Nanobody variants against a bacterial HPr domain-containing protein

This site on a bacterial HPr domain-containing protein mixes nonpolar side chains with charged ones, across several strands and a neighbouring helix. A binder has to cover the nonpolar surface while leaving the charges and exposed backbone either paired or in water.

Target sequence: MVSKKVKIINPSGLHLRTATVLSNSVLKYDAKLQFAYEKNNFKGVVNLKSILNIVAAGVIQGQEIVITSEGPEEREALAAAVAAIENGLGEMDKNKNL

Starting nanobody sequence: EVQLVESGGGLVQPGGSLTLSCAASGFTSPPFFMAWYRQAPGKKRELVAGILNHGTPHYMDSVKGRFTISRDNAKNSVYLQMNSLRAEDTAVYYCATDRRTDDVVDVKNPKLDLWGQGTLVTVSS

Predicted starting complex, target first:
Amino acid sequence: MVSKKVKIINPSGLHLRTATVLSNSVLKYDAKLQFAYEKNNFKGVVNLKSILNIVAAGVIQGQEIVITSEGPEEREALAAAVAAIENGLGEMDKNKNL
Amino acid sequence: EVQLVESGGGLVQPGGSLTLSCAASGFTSPPFFMAWYRQAPGKKRELVAGILNHGTPHYMDSVKGRFTISRDNAKNSVYLQMNSLRAEDTAVYYCATDRRTDDVVDVKNPKLDLWGQGTLVTVSS
């Protein structure tokens, strides 16, 4: 099992469209990817291959999450998820050259 | 200056229990990954248990179900509750961490650069 802490940098956080980008980045990998969250005294675990699970966590810009990846392709899957997040989940590059 | 200090080692009979403590000082935030290692006489140092900053634990197979790792981020402390102790658990136990917080952690083979002095655990009749 491999793990990394990552900060959500895109303005909208993890909403339907950005959650779709994140989930699609890892769907092809033979690995179980999750992050834990805590909100309003609720604790939960999010499956990164579930768009609705990701949206339900209500993660906002600036929030840090800890992603865990476990399986035959655990390193590749983690790298793909982190890269998608660090690239802004399709949100930030649209305005970078203004 | 960052430091790790272990305590709680001692002599215990087989089947007994001990709690080891590791106090981390000088850190501005809780370390991302903290681990307990042990080194028995004539053996290589081995990973016993590790814990991520959000509390996800990892254990070596031989201690699973007998040992519990936990952490208190408010006190920057990590604990190892050792139950059902056996003679083969006799070792010097070390607390360790990686001072880098932005790297990937492999919980089975972590890259750890800061170590405590160790605390001796002896399990003997």

All structures here are predicted, and the binding outcomes are computed from them, not measured. Numbering is sequential along each chain and follows no antibody scheme.

At the start, the binder's CDR3 loop forms backbone hydrogen bonds with target Met1, Ser3 and Lys4 and reaches Arg75 and Leu78 on the helix. Binder Phe32 in CDR1, with Leu52 and His54 in CDR2, covers the strands around target Ser3 and Val66. Every edit is made in the binder, on the running best.

1. Were the binder to take on p.His54Phe in CDR2, the predicted result would be a loss of binding. His54 rests against target Val66. Phenylalanine keeps a ring but removes its polar nitrogens, and this variant cannot be placed reliably on the target, so contacts do not explain the loss.

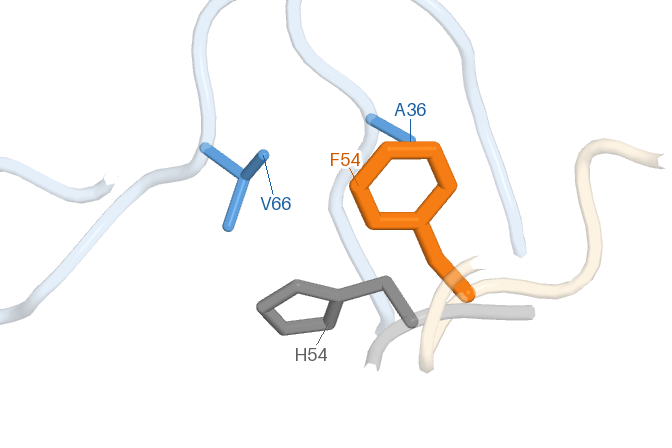
Close-up of p.His54Phe with target Ala36 and Val66, showing the old side chain in gray, the new one in orange and target residues in blue. Here and below, any dashes link polar atoms that lie close in one sampled model; some don't hold up in repeat predictions, and the text doesn't count them.

2. Carrying p.Asp106Pro in CDR3, the binder is impaired in predicted binding relative to the running best. Asp106 lies against target Val2 and forms a salt bridge with Arg75. The variant's placement is uncertain, but proline removes the charge and constrains the backbone, and either could matter.

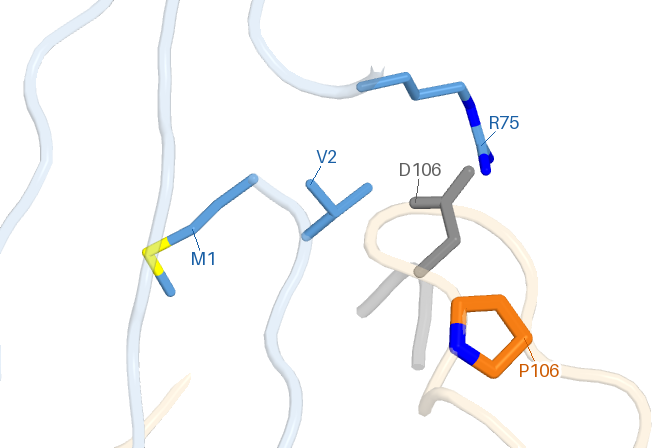
The p.Asp106Pro variant laid onto the earlier design's pose, with target Met1, Val2 and Arg75.

3. The modelled interaction made by the p.His54Leu variant loses strength against the running best. Leucine could in principle replace the histidine's contact with target Val66, yet no dependable complex emerges. Nonpolar character alone seems insufficient in this version of CDR2.

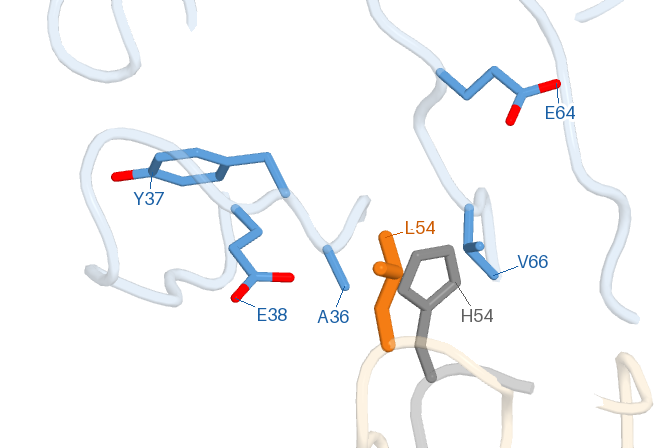
Close-up of p.His54Leu with target Ala36, Tyr37, Glu38, Glu64 and Val66.

4. The computed outcome of p.Asp106Phe is a loss of binding to the target. A phenyl ring might cover target Val2 but cannot form a salt bridge with Arg75, and its actual contacts are unresolved. Since proline also loses, the missing carboxylate is a plausible common cause.

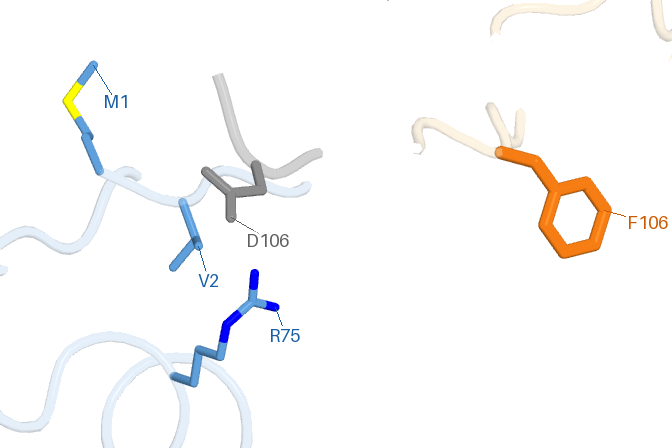
The p.Asp106Phe variant laid onto the earlier design's pose, with target Met1, Val2 and Arg75.

5. The prediction is that p.Asp103Arg in CDR3 strengthens binding. Aspartate and arginine both merely graze target Ser3 and Lys4, so direct contacts do not account for the gain. Reversing a charge in this acidic loop may help it settle into a suitable shape. The edit is carried forward.

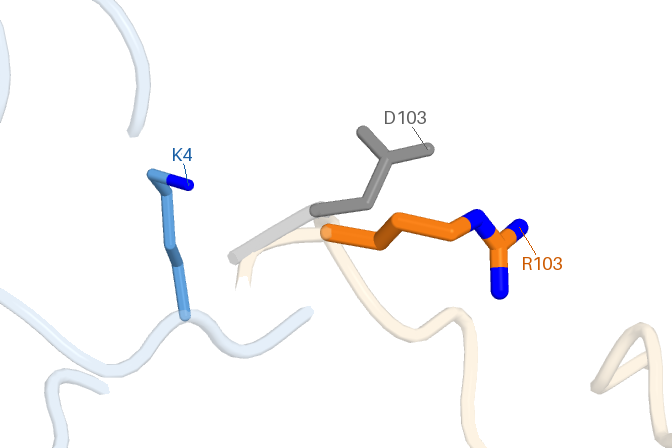
Close-up of p.Asp103Arg with target Lys4.

6. The binder bearing p.Phe32Trp in CDR1 is predicted to underperform the running best by a wide margin. Phe32 sits against target Ser3, Lys4, Lys5 and Val66, bridging neighbouring strands. Tryptophan yields no trustworthy arrangement, perhaps because its larger ring does not fit that space.

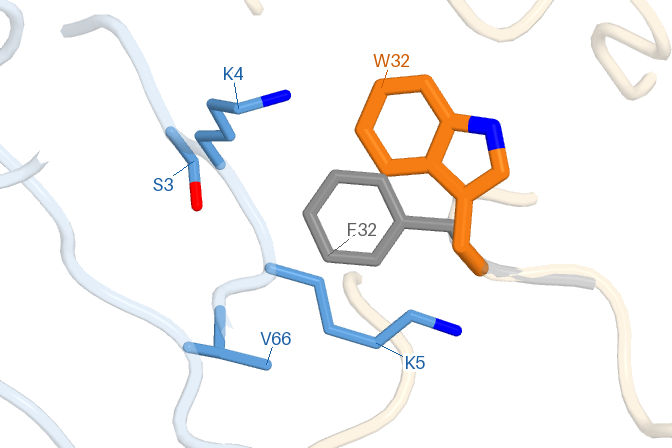
The p.Phe32Trp variant laid onto the earlier design's pose, with target Ser3, Lys4, Lys5 and Val66.

7. Were the binder to take on p.Val107Met in CDR3, the expected result would be no real change in binding. Both residues lie against target Met1 and share a backbone-to-backbone hydrogen bond with it. The flexible methionine apparently fits without adding anything, and Val107 stays.

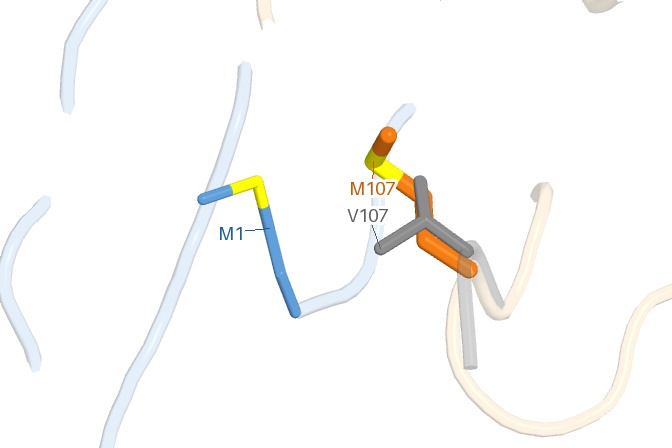
Close-up of p.Val107Met with target Met1.

8. Carrying p.Lys108Trp in CDR3, the binder has weaker computed binding than the running best. Lys108 only brushes target Met1, and the tryptophan variant has no well-defined placement. A bulky aromatic may suit this peripheral position less well than a flexible, charged chain.

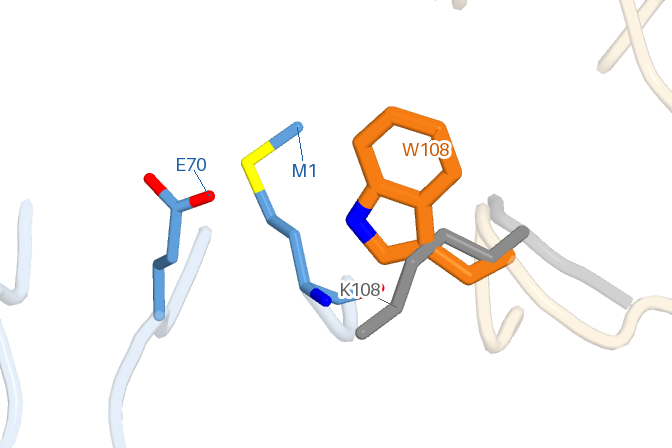
Close-up of p.Lys108Trp with target Met1 and Glu70.

9. The predicted interaction made by the p.Leu52Gln variant loses a great deal of strength against the running best. Leu52, in CDR2, presses against target Ser3. With glutamine the complex is uncertain, though burying an amide without good hydrogen-bond partners would be costly.

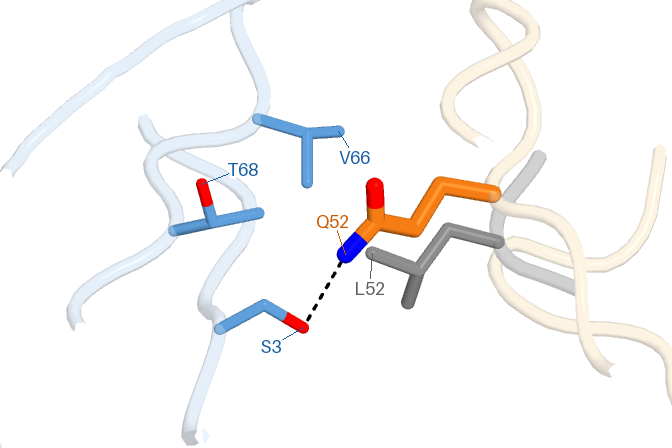
Close-up of p.Leu52Gln with target Ser3, Val66 and Thr68.

10. The modelled outcome of p.Asp102Lys in CDR3 is a large loss of binding. Asp102 has a backbone hydrogen bond to target Lys4, while the variant cannot be positioned with confidence. A new positive charge near target Lys4 and beside binder Arg103 may repel them or reshape the loop.

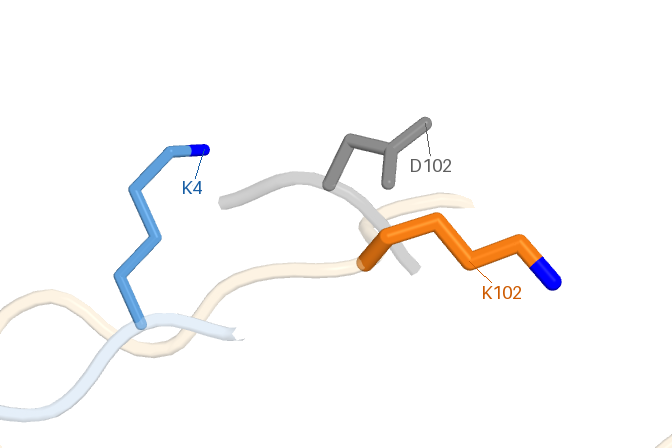
The p.Asp102Lys variant laid onto the earlier design's pose, with target Lys4.

11. The expectation is that p.Leu52Met greatly weakens binding. Methionine is nonpolar, yet no reliable structure shows it taking over leucine's contact with target Ser3. Together with the glutamine result, this suggests that leucine's branched shape matters beyond its low polarity.

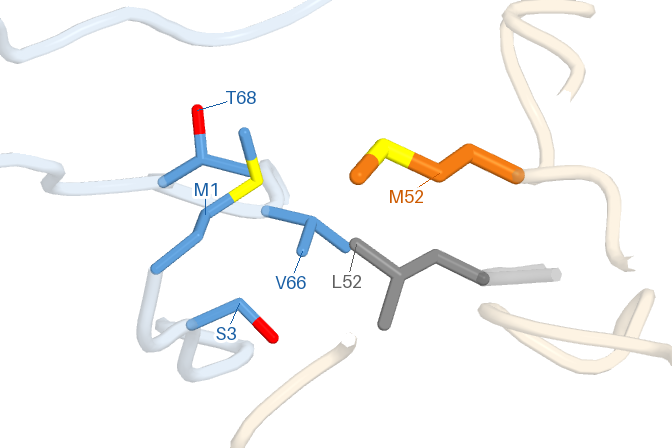
Close-up of p.Leu52Met with target Met1, Ser3, Val66 and Thr68.

12. The binder bearing p.Val107Ile underperforms the running best in predicted binding. Isoleucine keeps both the packing and the backbone hydrogen bond with target Met1. The contacts leave it unclear why this enlargement costs something when methionine does not.

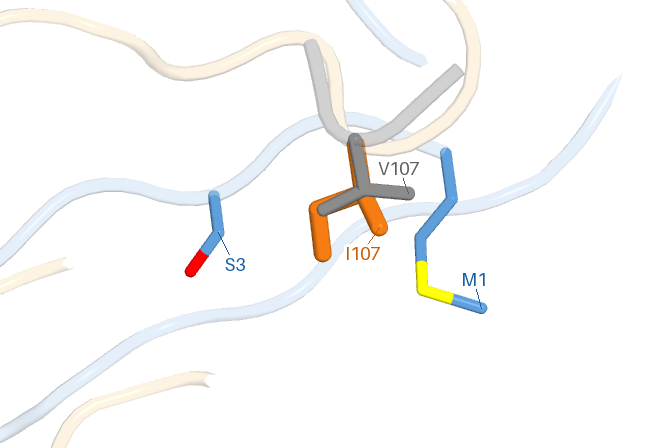
Close-up of p.Val107Ile with target Met1 and Ser3.

13. Were the binder to take on p.Leu52Asn, the computed result would be a large loss of binding. Asparagine branches where leucine does but is flat and polar at its tip, and the variant's bound geometry is unresolved. The spot against target Ser3 appears to need both leucine's shape and its hydrocarbon surface.

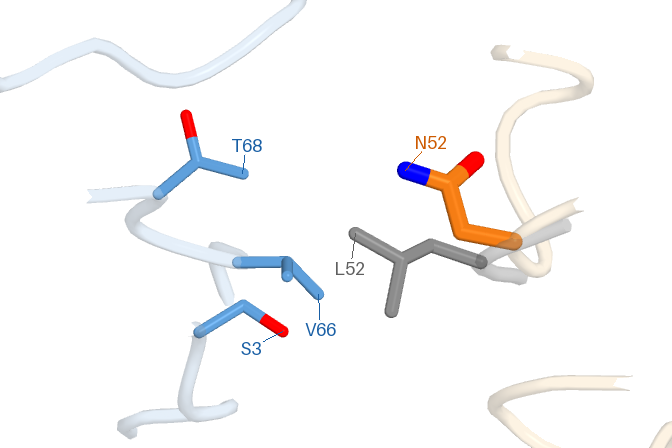
Close-up of p.Leu52Asn with target Ser3, Val66 and Thr68.

14. Carrying p.Val104Leu in CDR3, the binder is impaired in modelled binding relative to the running best. Val104 nestles among target Val2, Lys4 and Leu78, between strand and helix. Leucine keeps Val2 and Leu78 but loses Lys4, and binder Asp102 loses its backbone hydrogen bond to that lysine. The longer side chain may nudge the loop off the strand.

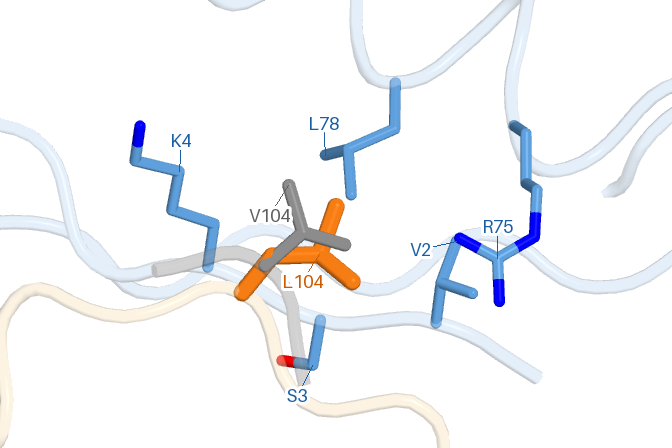
Close-up of p.Val104Leu with target Val2, Ser3, Lys4, Arg75 and Leu78.

15. The predicted interaction made by the p.Asn53Leu variant gains strength over the running best. Asn53, in CDR2, makes glancing contact with target Lys5 and Val66, and leucine skims only Lys5. No new contact explains the gain, though a nonpolar residue may be easier to shield from water here. The edit is carried forward alongside Arg103.

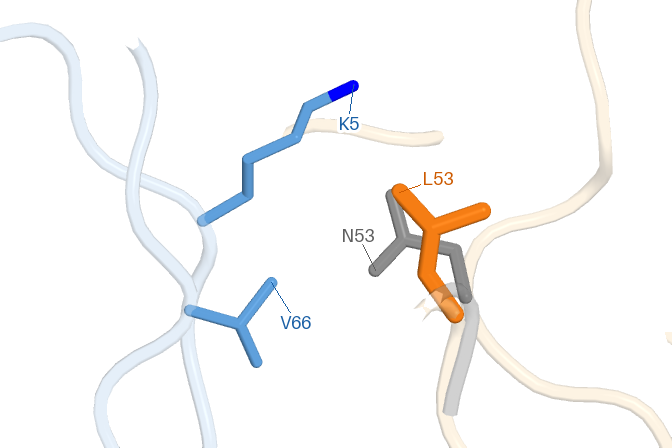
Close-up of p.Asn53Leu with target Lys5 and Val66.

16. The computed outcome of p.His54Phe, now made with Leu53 and Arg103 present, is a large gain in binding. His54 contacts target Ala36 and Val66, and phenylalanine extends that coverage to Tyr37, Glu38 and Ile65. Binder Leu52 also reaches target Val66, and the broader packing seems to outweigh the loss of binder Asp102's backbone hydrogen bond to target Lys4. The same edit loses in variant 1, so its benefit apparently depends on Leu53, Arg103 or both. It is carried forward.

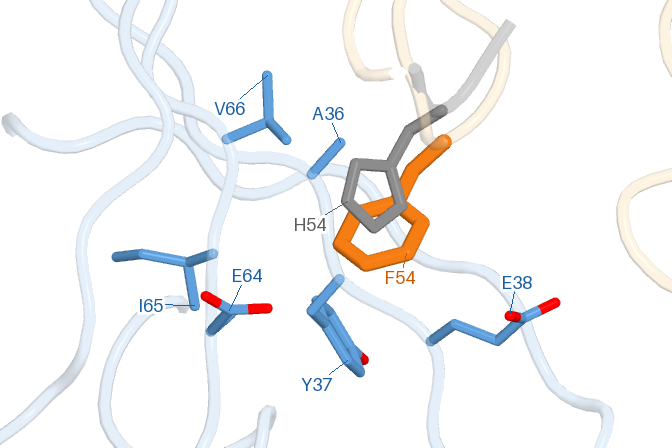
Close-up of p.His54Phe with target Ala36, Tyr37, Glu38, Glu64, Ile65 and Val66.

17. The prediction is that p.Leu53Phe weakens binding. In the running best, Leu53 now sits against target Val66, whereas phenylalanine only grazes Lys5 and Val66. Binder Lys108 gains a salt bridge with target Glu70, which apparently does not make up for the looser fit. Leu53 stays.

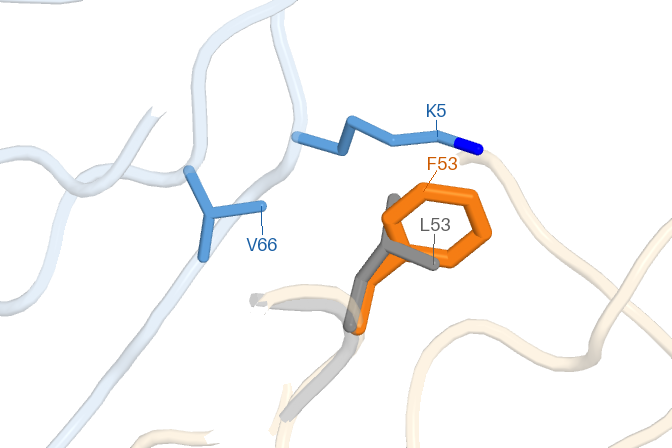
Close-up of p.Leu53Phe with target Lys5 and Val66.

The overall best is variant 16, which combines p.Asn53Leu, p.His54Phe and p.Asp103Arg. Its predicted binding is far better than that of the starting design, and its interface is modelled with confidence.

Final sequence: EVQLVESGGGLVQPGGSLTLSCAASGFTSPPFFMAWYRQAPGKKRELVAGILLFGTPHYMDSVKGRFTISRDNAKNSVYLQMNSLRAEDTAVYYCATDRRTDRVVDVKNPKLDLWGQGTLVTVSS

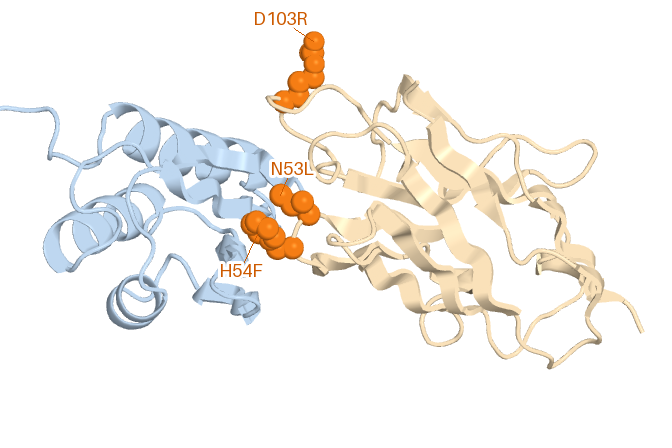
The whole final complex, with the target in pale blue, the binder in pale orange and the side chains that differ from the start as orange spheres.

The predictions favor a closely fitted nonpolar cluster over the strands around target Val66, made of binder Phe32, Leu52, Leu53 and Phe54. Phenylalanine at 54 helps in the design that already has Leu53 and Arg103 but hurts in the starting design, so these residues are best kept together.

In CDR3, they favor backbone pairing of binder Val105 and Val107 with target Ser3 and Met1, a compact valine at 104 between strand and helix, and aspartate at 106 facing target Arg75. Binder position 107 accepts valine or methionine, and 103 does better with arginine than aspartate despite little direct contact.

They disfavor larger side chains such as tryptophan at 32 or 108, phenylalanine at 53, leucine at 104 and isoleucine at 107, as well as removal of the carboxylate at 106. The edits most worth avoiding, with the largest predicted losses, are tryptophan at 32, lysine at 102 and every tested replacement of Leu52.